Biochemist: What are the two sequences?

Structural biologist: The target is a thioredoxin domain-containing protein from the Burkholderia cepacia complex, possibly just one domain: MLKVESPAQLSGQVLTASKALLFLTKPGCPESPVVKDRLERIAGRNSSLVIAMADMSRVPGLATVLKVSQSPTVVLFRRGQRISELTGRMTGMQIQALVDSVHW

The starting binder is an antibody Fv, numbered sequentially along each chain: VH: EVQLVESGGDLVKPGGSLKLSCAASRFYFILSRMSWVRQTPDKRLEWVATILHNGSKKYYPDSVKGRFTISRDNAKNTLYLQMSSLRSEDTAMYYCARDLFSDIDYWGQGTSVTVSS VL: DVVMTQTPLSLPVSLGDQASISCRSSQSLTLSNGNSFLHWYLQKPGQSPKVLMYKASNRASGVSDRFSGSGSGTDFTLKISRVEAEDLGVYFCSQTLDIPLTFGAGTKLELK

Co-folded model of the target and the binder:
């Protein structure tokens, strides 16, 4: 899983991918370890899927640019387009359904 | 607050060329797709071009393909539109637009292009 | 190309009225996950367009809760619960699902 620590990394490593999931979290979010694990399992089954993680507290203004206020949030990007998202508690099946909802 | 300021609009003759600029500030320009949208004298909106955040892909409608080139300089936070072989139907107000993740969410003030003999 | 059809083209109102604007697309704008790539913009007199609603039903930052968007597939509606003077102008819908990106012709909201 890529760690996004700057806008340049988000731009160059996530938004360039044909398929990407960006996991947005905050310090102390109790759901984050579970969501991270589910994303890694989904990426293992989807070789073309880029998964990345960003701590919104470490990248100033990122939450505002992404229009995300809640942790956890998982955002699906297609070639830099924001397609859909999941916020709060989410299952591996919901994340997989999100990925499967888009024809590539 | 997002700021987009277009410049370079002018009166040109048919067949002429013009380069528009858009200065962007107060947001992470390198995260944004950028678009040009024009408003014709009849007030209709027409998409003109989109460029990905890193410049790797550019998209155009058939009406301008081959005549217009969108480009960006991420070091200068500037978007460009090079227009050539201009026609009277290209007369419009040209807006620079932030296309943040497929949602055009901010438009500049526009720069006016008139193509007339 | 996805054709966007707005009705009405002109909508005369009195202040305080409820207003409703329709946008219809020639193809579905809704993905299997329920998200619709349909957006609404308001252009006030002498100004550039400003985002009002994105993905059919989400209000842009700073937009009054008097505005609501609904619809899916090919049929979408923007409603204003109580029209105020600052709401007057031209409303455009647009789609961003397919290239070319396309806009409706606009609906002019104006005083009777």
């Amino acid at each position: 899983m890529l760690k996004v620590e700057s806008p340049a990394q988000l731009s160059g490593q996530v938004l360039t991918a044909s398929k990407a999931l960006l996991f947005l979290t905050k310090p102390g979010c109790p759901e984050s370890p579970v969501v991270k694990d589910r994303l890694e399992r989904i990426a293992g089954r989807n070789s073309s899927l880029v998964i990345a993680m960003a701590d919104m507290s470490r990248v100033p203004g990122l939450a505002t640019v992404l229009k995300v206020s809640q942790s956890p949030t998982v955002v699906l990007f297609r070639r830099g387009q924001r397609i859909s998202e999941l916020t709060g508690r989410m299952t591996g099946m919901q994340i997989q359904a999100l990925v499967d909802s888009v024809h590539w | 607050e997002v700021q987009l300021v277009e410049s370079g609009g002018d009166l040109v003759k048919p067949g002429g060329s013009l380069k528009l600029s858009c200065a962007a500030s107060r947001f992470y320009f390198i995260l944004s797709r950028m678009s040009w949208v024009r408003q014709t004298p009849d007030k209709r909106l027409e998409w003109v071009a989109t460029i990905l955040h890193n410049g790797s892909k550019k998209y155009y409608p058939d009406s301008v393909k081959g005549r217009f080139t969108i480009s960006r300089d991420n070091a200068k936070n500037t978007l460009y539109l090079q227009m050539s072989s201009l026609r009277s139907e290209d007369t419009a107000m040209y807006y620079c637009a932030r296309d943040l993740f497929s949602d055009i969410d901010y438009w500049g003030q526009g720069t006016s292009v008139t193509v007339s003999s | 190309d996805v054709v966007m059809t707005q009705t009405p083209l002109s909508l005369p109102v009195s202040l305080g009225d409820q207003a409703s604007i329709s946008c219809r697309s020639s193809q579905s704008l809704t993905l299997s996950n329920g998200n619709s790539f349909l957006h609404w913009y308001l252009q006030k007199p002498g100004q550039s367009p400003k985002v009002l609603m994105y993905k059919a039903s989400n209000r842009a930052s700073g937009v009054s809760d008097r505005f609501s968007g609904s619809g899916s597939g090919t049929d979408f509606t923007l409603k204003i619960s109580r029209v105020e003077a600052e709401d007057l102008g031209v409303y455009f819908c647009s789609q961003t699902l397919d290239i070319p990106l396309t806009f409706g012709a606009g609906t002019k909201l104006e005083l009777k």

Biochemist: Where is the site?

Structural biologist: It spans the target's helical residues around S11, L15 and V65, the strands and turn from F77 to S84, and the end of the chain near S101. Every structure and outcome here reflects a prediction model's view of the interface, not a laboratory measurement.

Biochemist: The first round changes R to K at heavy position 33, in CDR-H1. True or false: predicted binding weakens.

Structural biologist: The starting design has no reliable placement on the target, so its residues have no contacts to compare. False; predicted binding barely shifts. Lysine keeps the positive charge and only grazes target Q81. We keep the starting design.

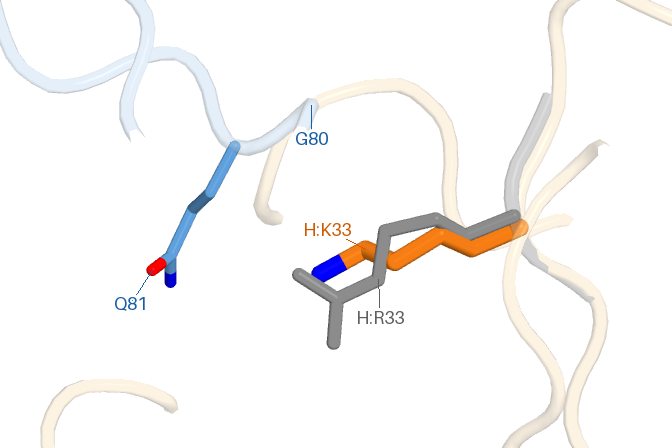
Heavy R to K at position 33 by target G80 and Q81, with the old side chain gray, the new one orange and target residues blue. Throughout, dashed lines are the polar contacts of just the one model drawn; the text goes by what most predictions agree on, which may be fewer bonds.

Biochemist: What is your verdict on H to W at heavy 53, in CDR-H2: help, hindrance or neither?

Structural biologist: Neither, really, in the prediction. The larger ring leaves the placement uncertain, and histidine stays.

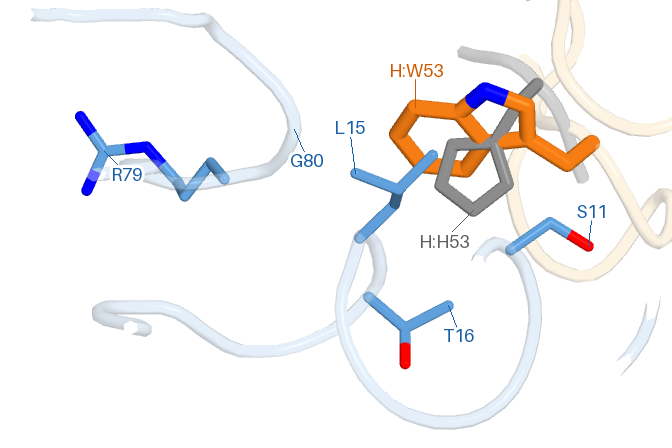
Heavy H to W at position 53, with target S11, L15 and T16.

Biochemist: Up, down or flat: how does R to Y at heavy 33 affect predicted binding?

Structural biologist: Down, so we drop it. Losing the charge or flexibility may matter, but there is no trustworthy pose to check.

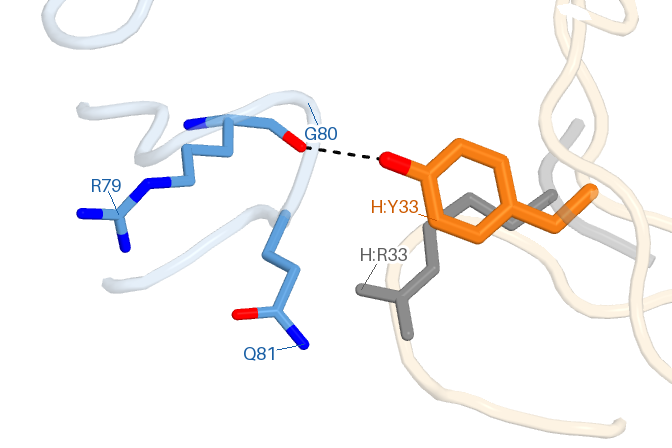
Heavy R to Y at position 33, with target R79, G80 and Q81.

Biochemist: True or false: I to P at heavy 30, in CDR-H1, makes a weaker predicted binder.

Structural biologist: True, and isoleucine stays. The pose remains unsettled. Proline restricts the backbone and removes its amide hydrogen, which may not suit this loop.

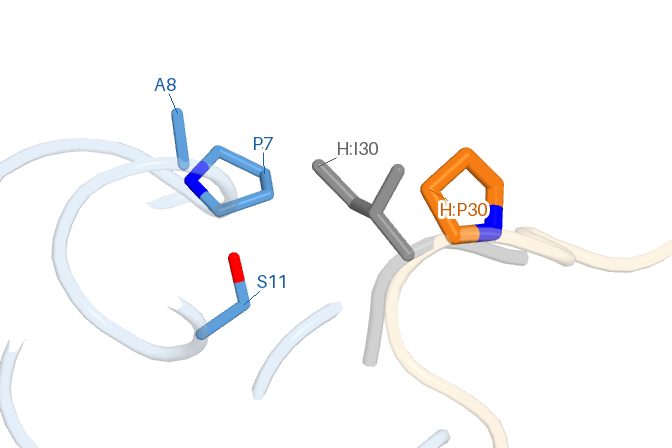
Heavy I to P at position 30, with target P7, A8 and S11.

Biochemist: Does F to H at light 37, in CDR-L1, help or hinder?

Structural biologist: Neither, as modelled. A smaller, more polar ring still gives no dependable placement, so phenylalanine stays.

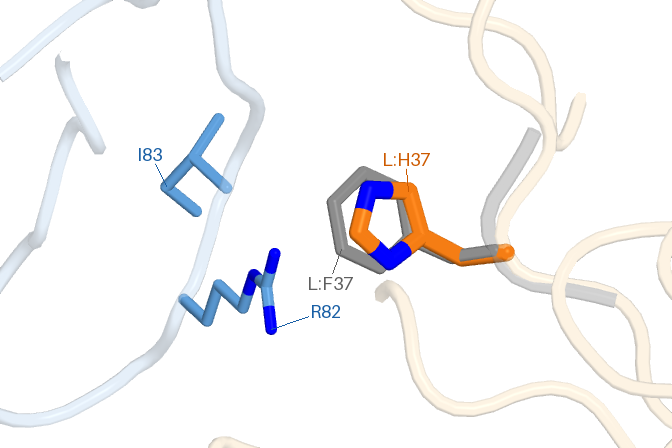
Light F to H at position 37, with target R82 and I83.

Biochemist: Up, down or flat for Y to F at heavy 28, in CDR-H1?

Structural biologist: Flat, by the prediction. The phenylalanine does rest against target P7, G61 and V65, a nonpolar patch, but without a clear gain we leave it behind.

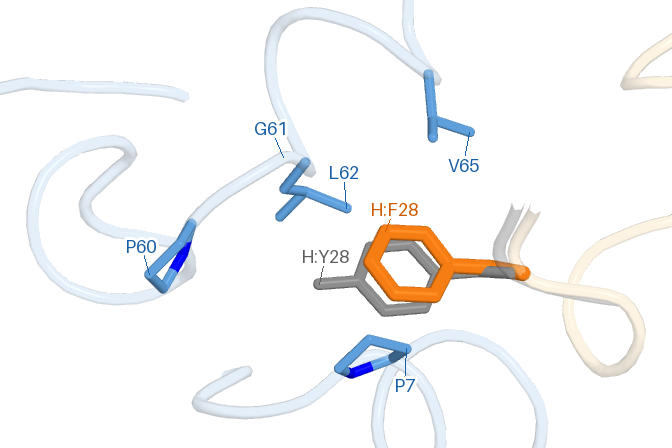
Heavy Y to F at position 28, with target P7, G61 and V65.

Biochemist: True or false: F to Y at light 37 lowers predicted binding.

Structural biologist: True, so it goes. Histidine is tolerated here, so polarity alone seems an unlikely cause. The added length might be, though the pose is too uncertain to say.

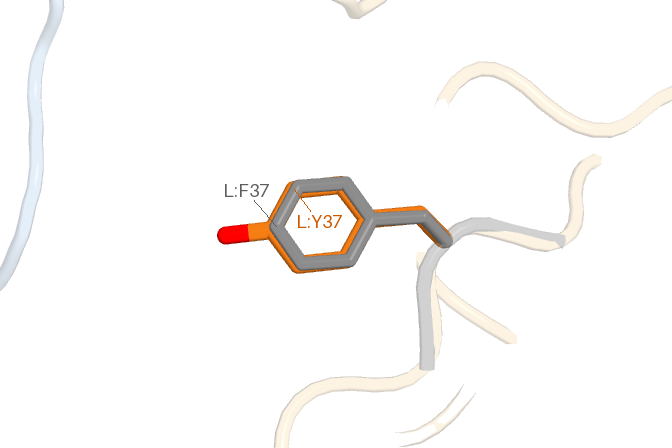
Light F to Y at position 37, with the old binder laid onto the new pose and no target residue near enough to draw.

Biochemist: And your verdict on Y to M at heavy 28?

Structural biologist: A predicted help, and this becomes the best design so far. Methionine lies against target P7, G61 and V65. Phenylalanine reaches the same residues, so contacts alone don't explain the difference; perhaps a flexible chain fits the patch better than a rigid ring.

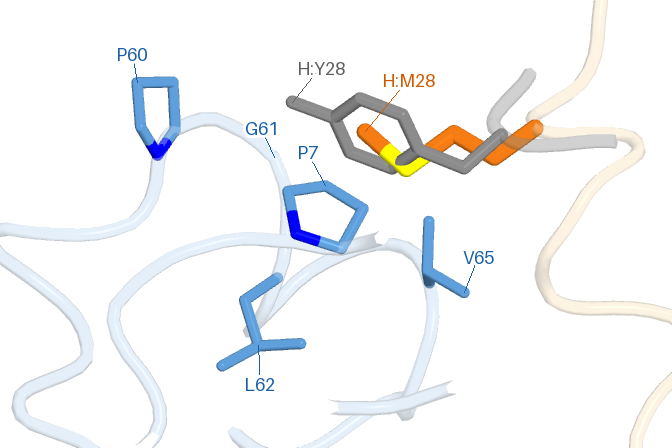
Heavy Y to M at position 28, with target P7, G61 and V65.

Biochemist: Building on heavy M28, take F to L at light 37. What does the ring touch, and is the change up, down or flat?

Structural biologist: It leans on target Q81 and I83. Predicted binding is flat. Leucine makes no consistent contact, and the light T96 backbone loses its hydrogen bond to target Q81. But heavy D103 now packs against and hydrogen-bonds to that glutamine, and light K55 bonds to the backbone of target I83. The gains may offset the losses. Phenylalanine stays.

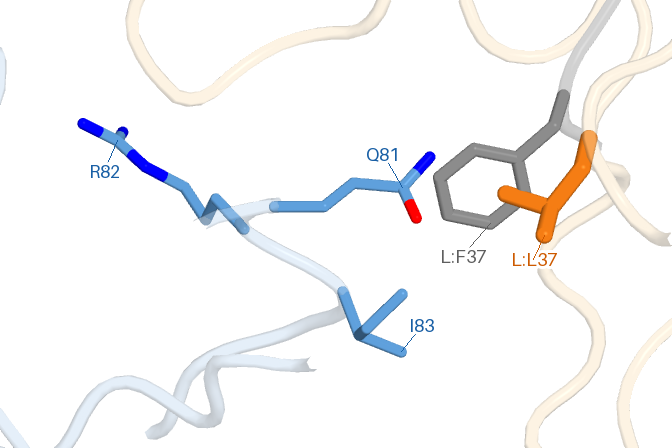
Light F to L at position 37, with target Q81, R82 and I83.

Biochemist: True or false: R to E at heavy 33 weakens predicted binding.

Structural biologist: That arginine only brushes target R79 and Q81. True, by a wide margin, and the binder loses its reliable placement. Those faint contacts don't explain it, especially as an acid might seem suited to target R79. Arginine may help organize the binder's own loops, so we keep it.

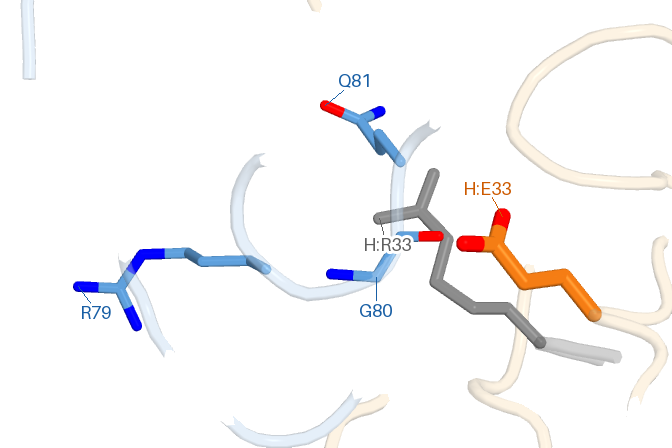
Heavy R to E at position 33, with target R79, G80 and Q81.

Biochemist: Help, hindrance or neither: F to S at heavy 101, in CDR-H3?

Structural biologist: The ring nestles among target L15, V65, L66 and F77, while its backbone hydrogen-bonds to the backbone of target R82. The change is a large predicted hindrance, and we discard it. The pose becomes uncertain, probably because small, polar serine cannot fill that hydrophobic pocket.

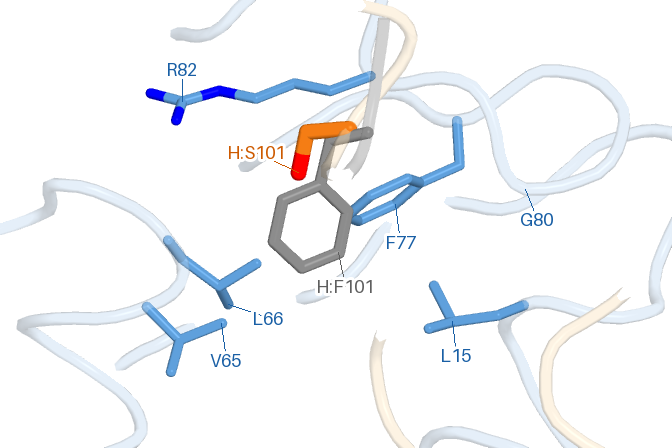
Heavy F to S at position 101, with target L15, V65, L66 and F77.

Biochemist: R to Y at heavy 33 again, now alongside heavy M28. Up, down or flat?

Structural biologist: Arginine has just those glancing contacts with target R79 and Q81. Predicted binding goes far down, and no dependable pose remains. Both replacements lacking a positive charge fare badly, which suggests the charge matters. Arginine stays.

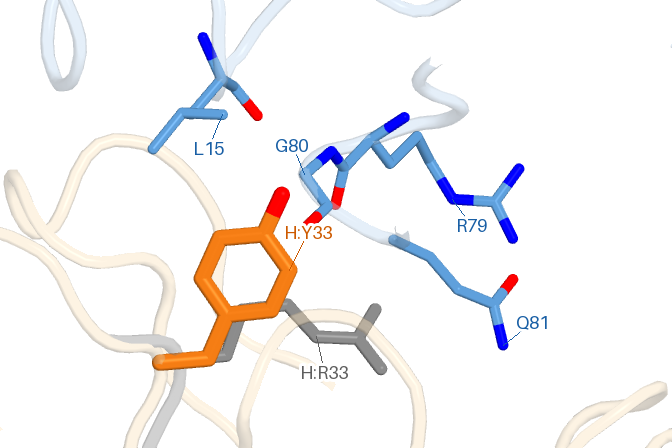
Heavy R to Y at position 33, laid onto the earlier design's pose, with target R79, G80 and Q81.

Biochemist: True or false: S to D at heavy 102, in CDR-H3, makes a weaker predicted binder.

Structural biologist: The serine only skims target Q81 and R82. False; it becomes a much stronger binder in the prediction, and the best design so far. Aspartate forms a salt bridge with target R82, likely securing the loop beside the heavy F101 anchor. Heavy R33 now packs against target Q81, heavy D103 hydrogen-bonds to it, and heavy L52 meets target R79, though heavy H53 leaves target G80.

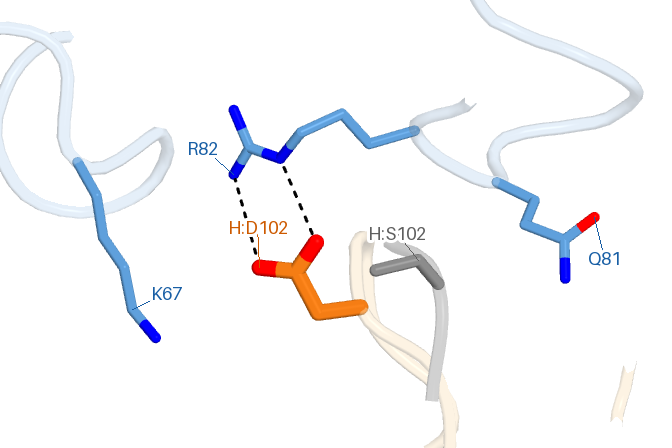
Heavy S to D at position 102, with target K67, Q81 and R82.

Biochemist: With heavy D102 in place, what is the verdict on R to K at heavy 33?

Structural biologist: Here arginine sits against target Q81. The change is a predicted hindrance, so we drop it. Lysine merely grazes target R79, G80 and Q81, although light N33 gains a hydrogen bond to target S101. Charge alone seems enough in the unsettled starting design, but this interface may also need arginine's reach and flat tip.

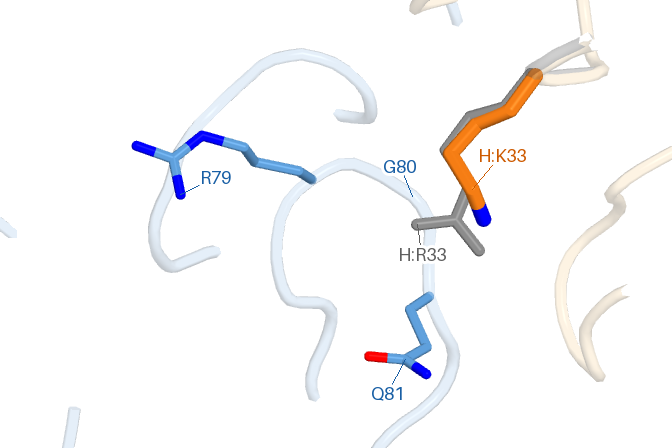
Heavy R to K at position 33, with target R79, G80 and Q81.

Biochemist: Up, down or flat for H to S at heavy 53?

Structural biologist: The histidine rests on target L15. Predicted binding goes up, and we keep the change. Serine hydrogen-bonds to both the side chain and backbone of target S11. Heavy L31 gains contact with target L15, heavy R33 with G80 and heavy L100 with V65, while heavy M28 and I30 lose target P7. A small hydroxyl probably fits against this helix in a way the histidine and tryptophan rings cannot.

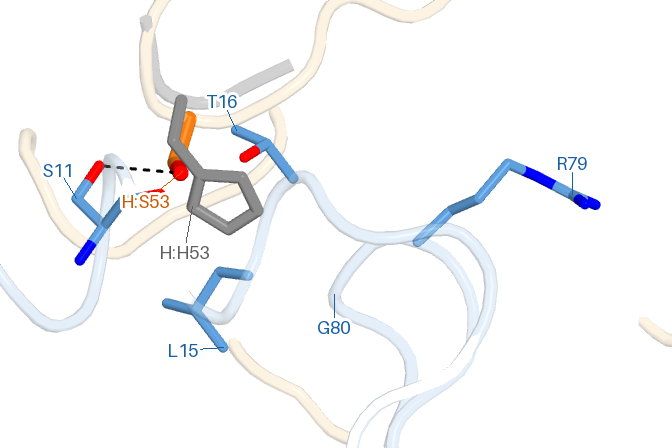
Heavy H to S at position 53, with target S11, L15 and T16.

Biochemist: Which design is best overall?

Structural biologist: The one with heavy M28, S53 and D102, which has a confidently modelled interface and far better predicted binding than the start: VH: EVQLVESGGDLVKPGGSLKLSCAASRFMFILSRMSWVRQTPDKRLEWVATILSNGSKKYYPDSVKGRFTISRDNAKNTLYLQMSSLRSEDTAMYYCARDLFDDIDYWGQGTSVTVSS VL: DVVMTQTPLSLPVSLGDQASISCRSSQSLTLSNGNSFLHWYLQKPGQSPKVLMYKASNRASGVSDRFSGSGSGTDFTLKISRVEAEDLGVYFCSQTLDIPLTFGAGTKLELK

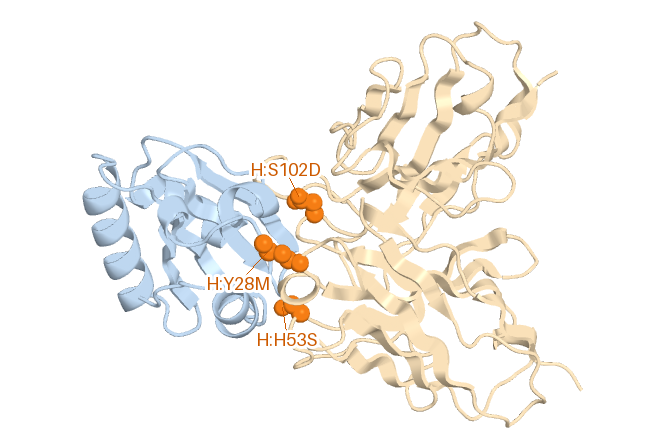
The whole final complex, with the target pale blue, the binder pale orange and side chains that differ from the start as orange spheres.

Biochemist: So what does this target want from a binder?

Structural biologist: The predictions favor a large hydrophobic ring at heavy 101, among target L15, V65, L66 and F77, with an acid at heavy 102 to pair with target R82. They favor a small hydrogen-bonding side chain at heavy 53 for target S11, flexible methionine at heavy 28 by target G61, and arginine at heavy 33, which ends up bonded to the backbone of target R79.

Heavy L31 adds nonpolar packing, and heavy D103 and light N33, N35, K55, T96 and L97 hydrogen-bond along target R78 to S84, though none of these is varied here. Light 37 tolerates leucine or histidine. The predictions argue against tyrosine there, proline at heavy 30, serine at heavy 101, and glutamate, tyrosine or, in the developed interface, even lysine at heavy 33.